User: The target is a blue (type 1) copper domain-containing protein from Pseudomonadota: MLMHKKRGSRVKVFGICLAFLLTPFVATKAYAGGYAQHQISIKGFEFVPKELQVSRGDTVVWVNHDIVPHSIVISSTEQAISPELESGETFIYVVGSSMAYECGLHPSMTGKLTIP

The starting design is a 93-residue minibinder: SLVVQAEGKADDDDKIFLVQVKIKVEDGRLYVEEAAAYAYDEDDIDNPRNRKRYDVEKIDAEIRNGRLRVRAELVNEDGDVKEFDLDVDLAAQ

Co-folded model of the target and the binder:
């Protein structure tokens, strides 16, 4: 049996960032005009906050703070609603209904928009 | 949770790697909860959409004497294998 194994290739690291993450809490933002704008940070393989109370017609903005890409996929339909967001990119969404969602690239990353 | 974000360069070609790892401690043991790795050619640094995903395999993380060690094999769909071996002093961060 011949075993062809590519060995010795290494990734030499030249940049490192370490961060400790805390558990997020639910927050909302109200403003004049009847519709709120909310921000969800994508960082450390998490949506922050993980759960967000919203109203129909509100705007939600996801911002990717990770160095790896992420996307927004509706959990119930598995339909992507955003493109893959590179580091620093944003996605803007107008709330139609309550929604459980996840990252399409890292499915353990979940979040929820709730209309009370 | 501890999140590690690393940038590096392969020693056998012109690929730049972005590696992100999320580490949790449960019952006194370290677990890697999530890991992702992507690469692009150095000439494509202005075109992040040209990145290629690498699977993160055999990943292991430990903390000993104040140092974090993270090891893995990064494997793409073409069978290219890179060793990832990070050793960092936690007090210096």
């Amino acid at each position: 049996m011949l075993m062809h194994k590519k060995r010795g290739s290494r990734v030499k690291v030249f940049g490192i960032c370490l961060a400790f993450l805390l558990t997020p809490f639910v927050a909302t933002k109200a403003y004049a005009g009847g519709y709120a704008q909310h921000q969800i940070s994508i960082k450390g393989f998490e949506f922050v906050p993980k759960e967000l109370q919203v109203s129909r017609g509100d705007t939600v903005v996801w911002v990717n703070h990770d160095i790896v890409p992420h996307s927004i996929v509706i959990s119930s339909t598995e339909q992507a609603i955003s493109p893959e967001l590179e580091s620093g990119e944003t996605f803007i969404y107008v709330v139609g209904s309550s929604m459980a969602y996840e990252c399409g690239l890292h499915p353990s990353m979940t979040g929820k928009l709730t209309i009370p | 949770s501890l999140v590690v974000q690393a940038e590096g360069k392969a020693d056998d070609d012109d690929k730049i790697f972005l590696v992100q790892v999320k580490i949790k401690v449960e019952d006194g043991r370290l677990y890697v909860e999530e890991a992702a790795a992507y690469a692009y050619d150095e000439d494509d640094i202005d075109n992040p959409r040209n990145r290629k995903r690498y699977d993160v395999e055999k990943i292991d993380a430990e903390i000993r004497n104040g140092r974090l060690r993270v090891r893995a094999e990064l494997v793409n769909e073409d069978g290219d294998v890179k060793e990832f071996d990070l050793d960092v002093d936690l007090a210096a961060q």

Where do they meet?

Model: All structures and binding outcomes here are computed, not measured. Binder strands 1 and 7 pair with the target's backbone between S9 and L21. Strands 2 and 3 cover a target patch around F45, I67, V68 and H106, and a binder loop reaches target E86. Each mutant is built on the best design so far, the baseline, and compared with it.

User: Would the P48S mutant bind less well than the baseline?

Model: No, it is predicted to bind about as well. Proline and serine both rest against target E86 from this loop position, so the ring seems dispensable. The baseline stays.

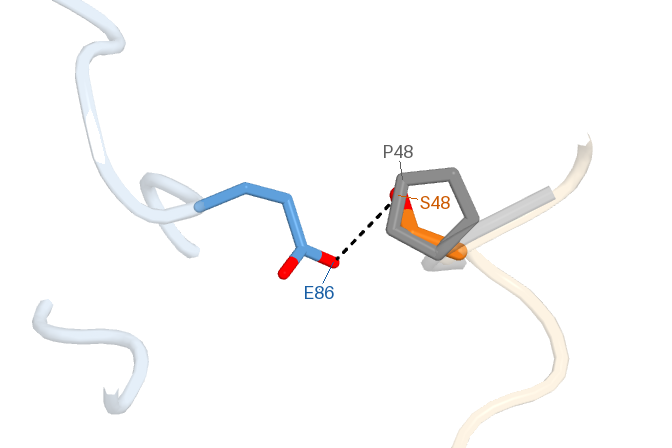
P48S beside target E86, with the old side chain gray, the new one orange and target residues blue. Throughout, dashed lines are the polar contacts of just the one model drawn; some don't hold up in repeat predictions, and the text doesn't count them.

User: If I introduce R51H, does binding go down?

Model: Yes, predicted binding drops sharply. Binder loop residue R51 forms a salt bridge with target E86, whereas the mutant cannot be placed reliably. Histidine, shorter and mostly neutral, probably cannot sustain that bridge.

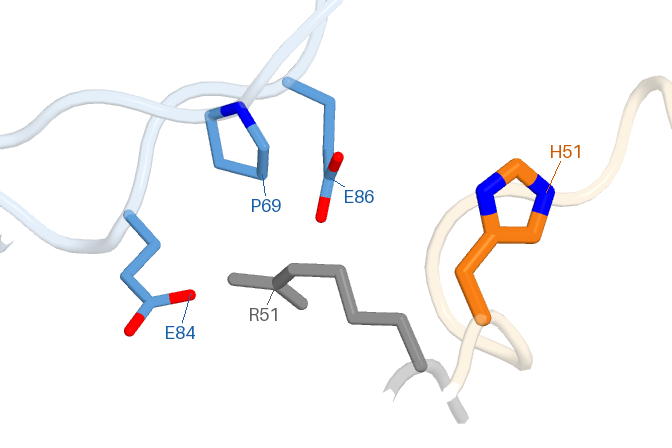
R51H with target P69, E84 and E86.

User: Do K22I and E83D together improve affinity?

Model: No, predicted affinity falls steeply. On binder strand 2, K22 lies against target F45 and pairs with E46. On strand 7, E83 makes backbone hydrogen bonds and a salt bridge to target R10. The mutant has no dependable bound arrangement, and either the lost positive charge or the shortened acid could be responsible.

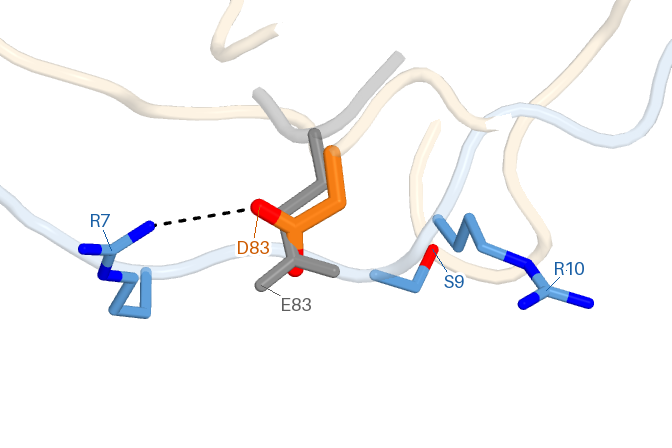
E83D with target R7, S9 and R10.

User: Does Y38W with D80S help or hurt?

Model: It hurts badly in the prediction. Y38, on binder strand 3, sits against target V68 and P69, while D80 on strand 7 only grazes target K6. The mutant's placement is uncertain. Tryptophan may be too bulky, but neither change is tested alone.

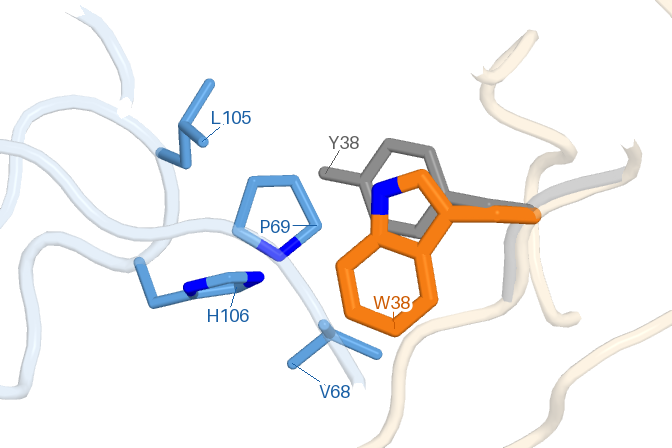
Y38W laid onto the earlier design's pose, with target V68, P69, L105 and H106.

User: What do V3D and E7L do to affinity?

Model: Nothing meaningful; predicted affinity holds, and the baseline stays. Both strand 1 positions keep their backbone bonds. Binder D3 still touches target L21, but loses G44 and sits near the like-charged D66. Binder L7 retains target F14 and adds packing against G15. The changes may each be mild, or may cancel.

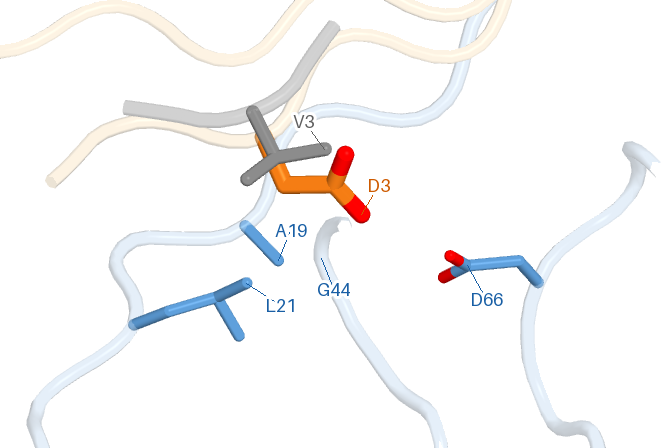
V3D with target A19, L21, G44 and D66.

User: How does K9Q fare against the baseline?

Model: About equally in the model, so it is not kept. Glutamine preserves this strand 1 position's backbone bond to target K12 and its contact with F14, although binder D11 slips off target S9. The positive charge appears unnecessary.

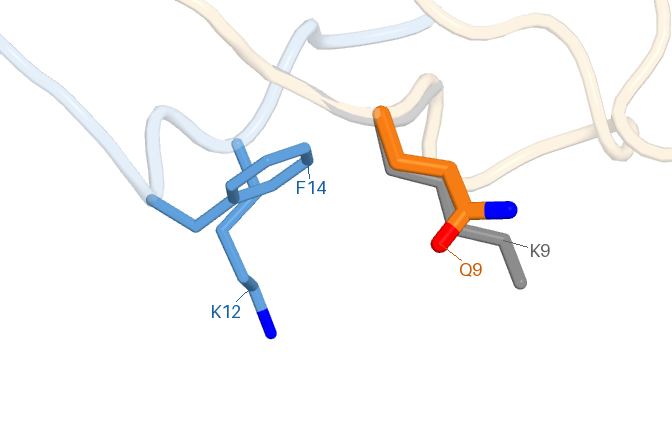
K9Q with target K12 and F14.

User: Would the binder's L18V mutant bind less well?

Model: No, it is predicted to bind better and becomes the baseline. On strand 2, leucine hardly reaches target I67, whereas valine settles against it. Binder E7 and Q20 also gain contact with I67, and Y38 hydrogen-bonds to target H106, though contacts with target S9 and V11 are lost elsewhere. The smaller, strand-favoring valine may let the sheet sit closer.

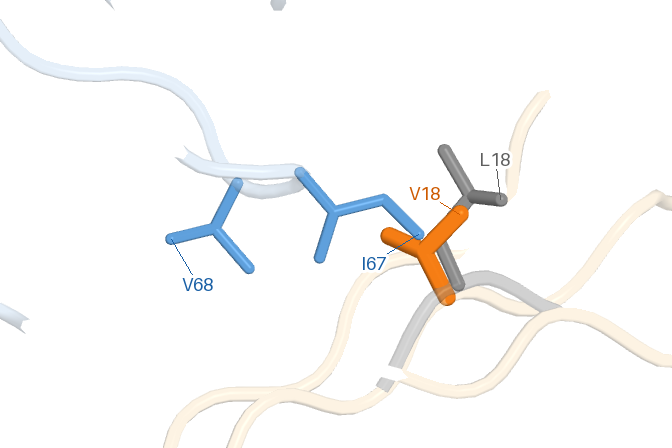
L18V with target I67 and V68.

User: If I add Q93K, does binding go down?

Model: No, predicted binding holds steady. The binder's last residue loses its contact with target L18 and finds no lasting replacement, suggesting that this contact matters little. Q93 stays.

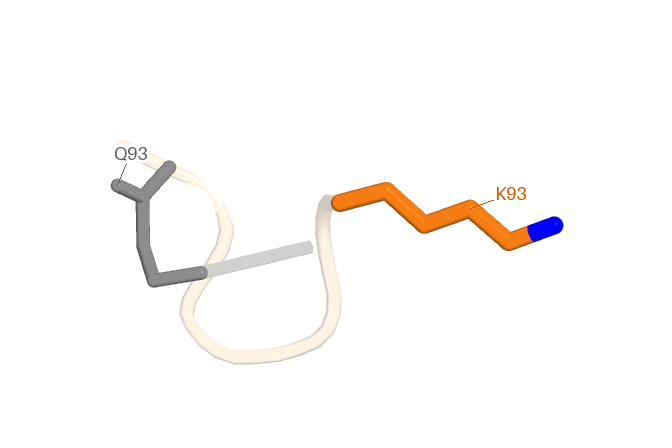
Q93K, with the old binder laid onto the new pose.

User: Does A36G with Q93E improve affinity?

Model: No, computed affinity drops a long way. A36, on binder strand 3, nestles against target F45, V68 and H106, and Q93 touches target L18. No reliable complex emerges for the mutant. Glycine removes a methyl group and loosens strands, making it the likelier cause given that position 93 tolerates lysine, but it is not isolated.

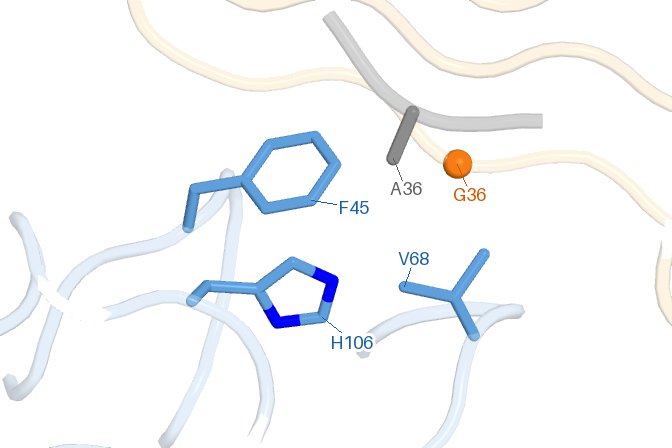
A36G with target F45, V68 and H106.

User: Do A10T and K82R help or hurt?

Model: They help in the prediction, and both join the baseline. On strand 1, threonine turns a glancing contact with target V11 into packing. On strand 7, arginine trades lysine's contact with V11 for packing against target G8 and hydrogen bonds to the side chain and backbone of S9.

Binder D11 and D12 gain bonds to S9 too, and D11 forms a salt bridge with target K12. In exchange, binder A6 loses target V13, and E83 loses its links to target R7 and S9. The target loop seems better held overall, though neither change can take sole credit.

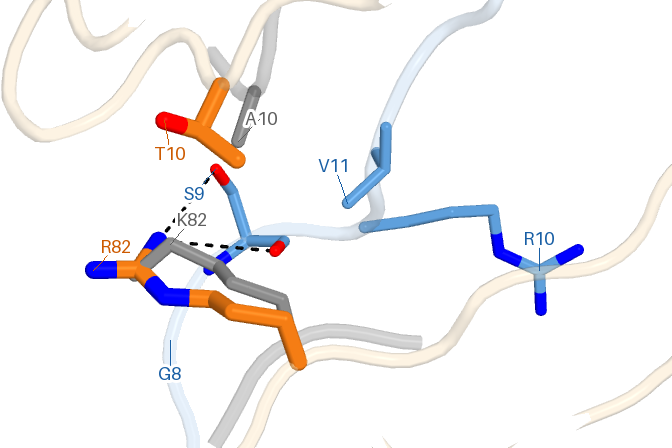
K82R and A10T with target G8, S9, R10 and V11.

User: What does E7A do to affinity?

Model: It raises predicted affinity and is carried forward. Alanine keeps strand 1's backbone bonds to target F14 and G15 and still touches F14, while giving up I67. No new contact explains the gain. A small side chain may simply fit more easily, although leucine is tolerated here alongside V3D.

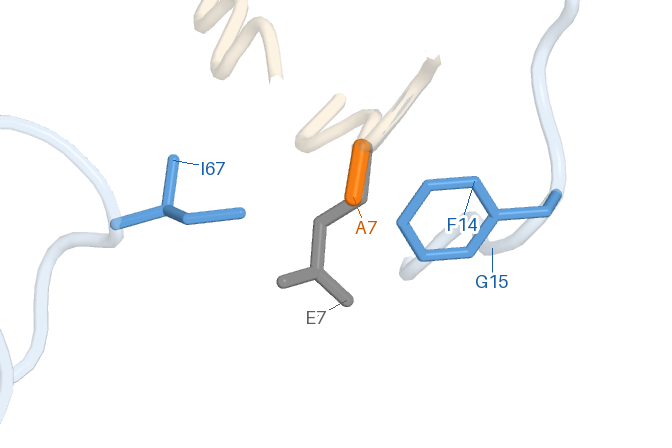
E7A with target F14, G15 and I67.

User: How does A35S fare?

Model: About equally by prediction, leaving the baseline unchanged. Either residue at this strand 3 position only brushes target F45, so the added hydroxyl appears to have little to work with.

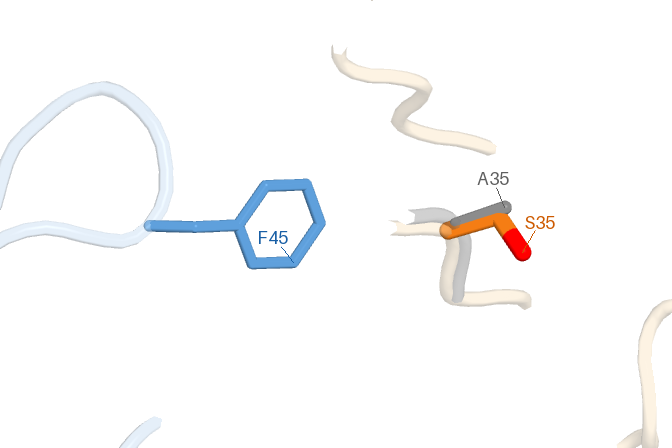
A35S with target F45.

User: Would R82Y bind less well?

Model: Yes, it is expected to bind less well. Tyrosine leans on target S9 but lacks arginine's hydrogen bonds to it, and binder D11 and D12 also lose bonds there. Binder E83 regains a backbone bond to S9 and D85 pairs with target R10, apparently without compensating. R82 stays.

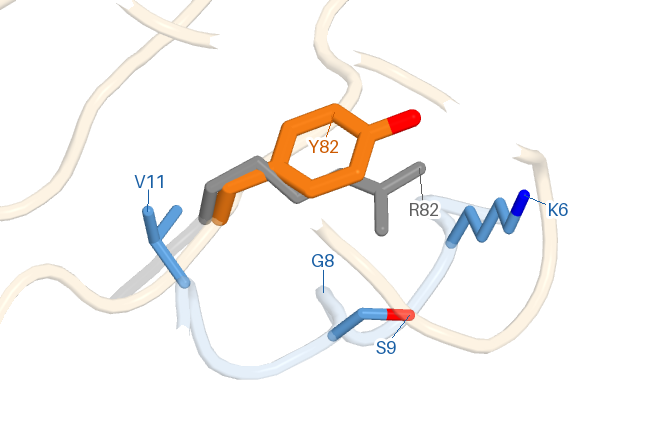
R82Y with target K6, G8, S9 and V11.

User: If I introduce D46G and E83D, does binding go down?

Model: No, modelled binding holds steady, and neither is kept. Binder loop position 46 goes from no stable contact to skimming target E86. Binder D83 keeps the backbone bond to target V11 and swaps packing against R10 for a salt bridge with R7. Binder A36 also picks up target V68.

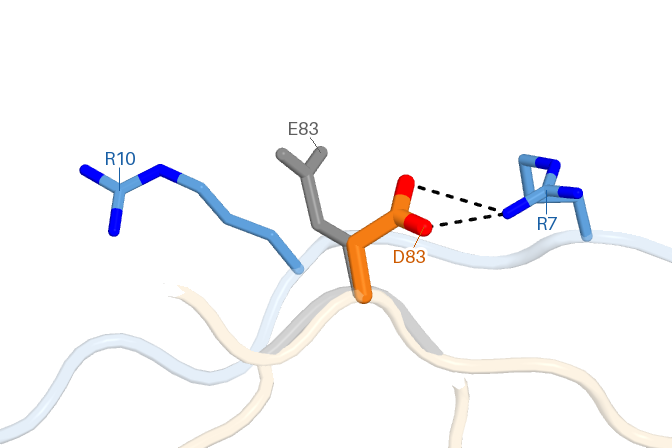
E83D with target R7 and R10.

User: Does D46G alone improve affinity?

Model: No, predicted affinity is steady, so D46 remains. Aspartate has no persistent partner and glycine scarcely meets target E86, consistent with a position on the fringe of the interface.

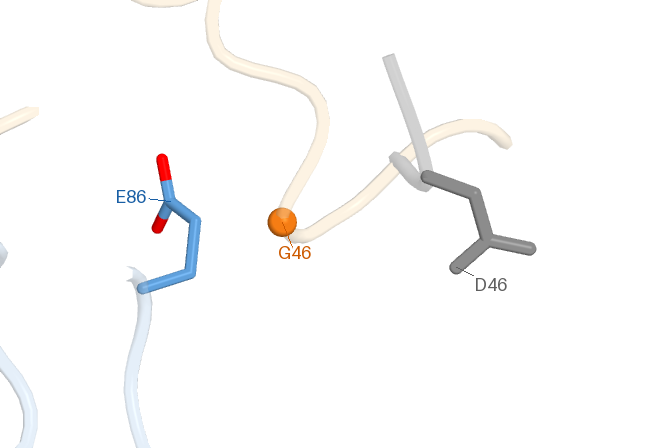
D46G near target E86, with the old binder laid onto the new pose.

User: Does L2I with K9T help or hurt?

Model: It hurts predicted binding. Both strand 1 positions keep their contacts, position 2 with target F20 and position 9 with K12 and F14. Elsewhere, binder I16 loses target F14 while binder A6, D12 and A36 gain packing. These shifts do not clearly explain the decline or single out either change.

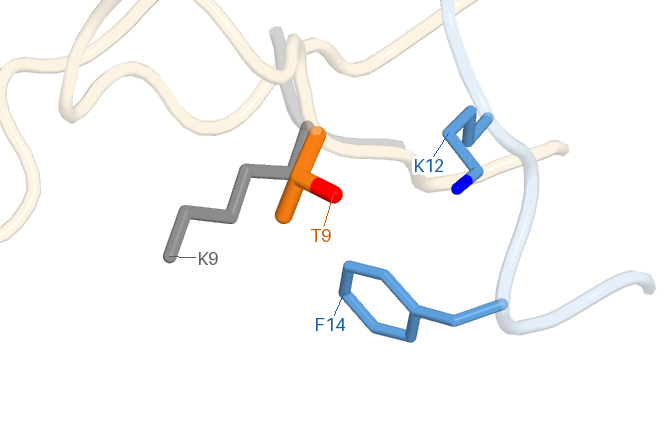
K9T with target K12 and F14.

User: What does E83D do by itself?

Model: Nothing meaningful to computed affinity, so E83 stays. The backbone bond to target V11 persists, and a salt bridge with R7 again replaces contact with R10. This points to K22I as the trouble in the earlier pair, although that mutant has a different baseline.

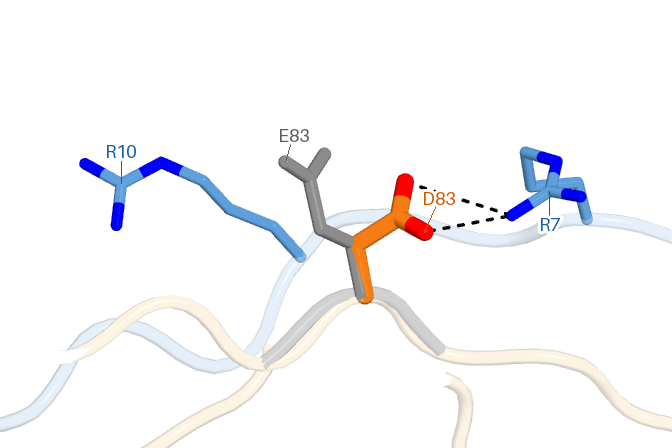
E83D alone, with target R7 and R10.

User: How does Q20Y with L90H fare?

Model: Far worse in the prediction. Q20, on binder strand 2, fits among target F45, D66 and V68, hydrogen-bonding to D66 and the backbone of I67. Binder loop residue L90 has only a faint contact with target L18. The mutant finds no convincing position on the target. Tyrosine probably cannot reproduce glutamine's fit, though L90H may contribute.

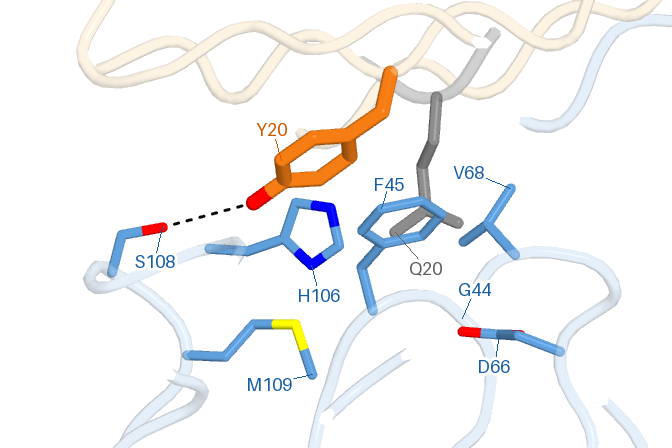
Q20Y with target G44, F45, D66, V68, H106, S108 and M109.

User: Which design is best overall?

Model: The one carrying E7A, A10T, L18V and K82R, predicted to bind far better than the start and modelled with a confident interface: SLVVQAAGKTDDDDKIFVVQVKIKVEDGRLYVEEAAAYAYDEDDIDNPRNRKRYDVEKIDAEIRNGRLRVRAELVNEDGDVREFDLDVDLAAQ

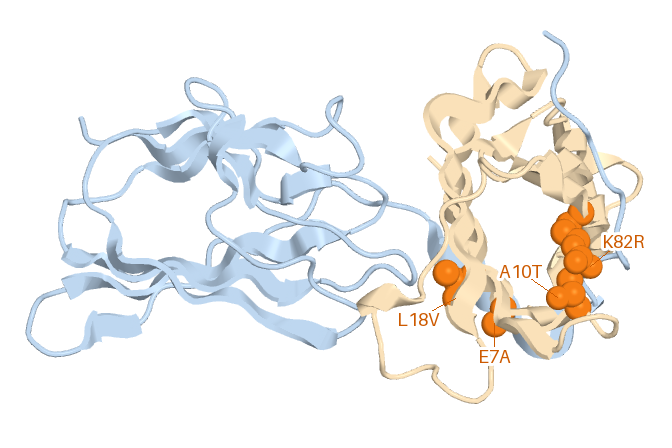
The final complex, with the target pale blue, the binder pale orange and side chains that differ from the start as orange spheres.

User: What does this target want from a binder?

Model: The predictions favor backbone pairing along the target's N-terminal stretch through binder strands 1 and 7. There they prefer alanine over glutamate at position 7, and threonine at 10 together with arginine at 82, which hydrogen-bonds to target S9.

Over the target's F45, I67, V68 and H106 patch, they favor a close-fitting sheet with compact valine at binder position 18. Paired changes also suggest keeping hydrogen-bonding glutamine at 20, small alanine at 36 and tyrosine at 38. Positive side chains suit the nearby acids: binder R51 facing target E84 and E86, and probably K22 facing target E46.

The predictions argue against histidine at 51, tyrosine at 82 and the L2I and K9T pair. With less certainty, they disfavor larger rings at 20 or 38, glycine at 36 and loss of charge at 22. Binder positions 35, 46, 48, 83 and 93 tolerate the single changes tried, with no predicted gain.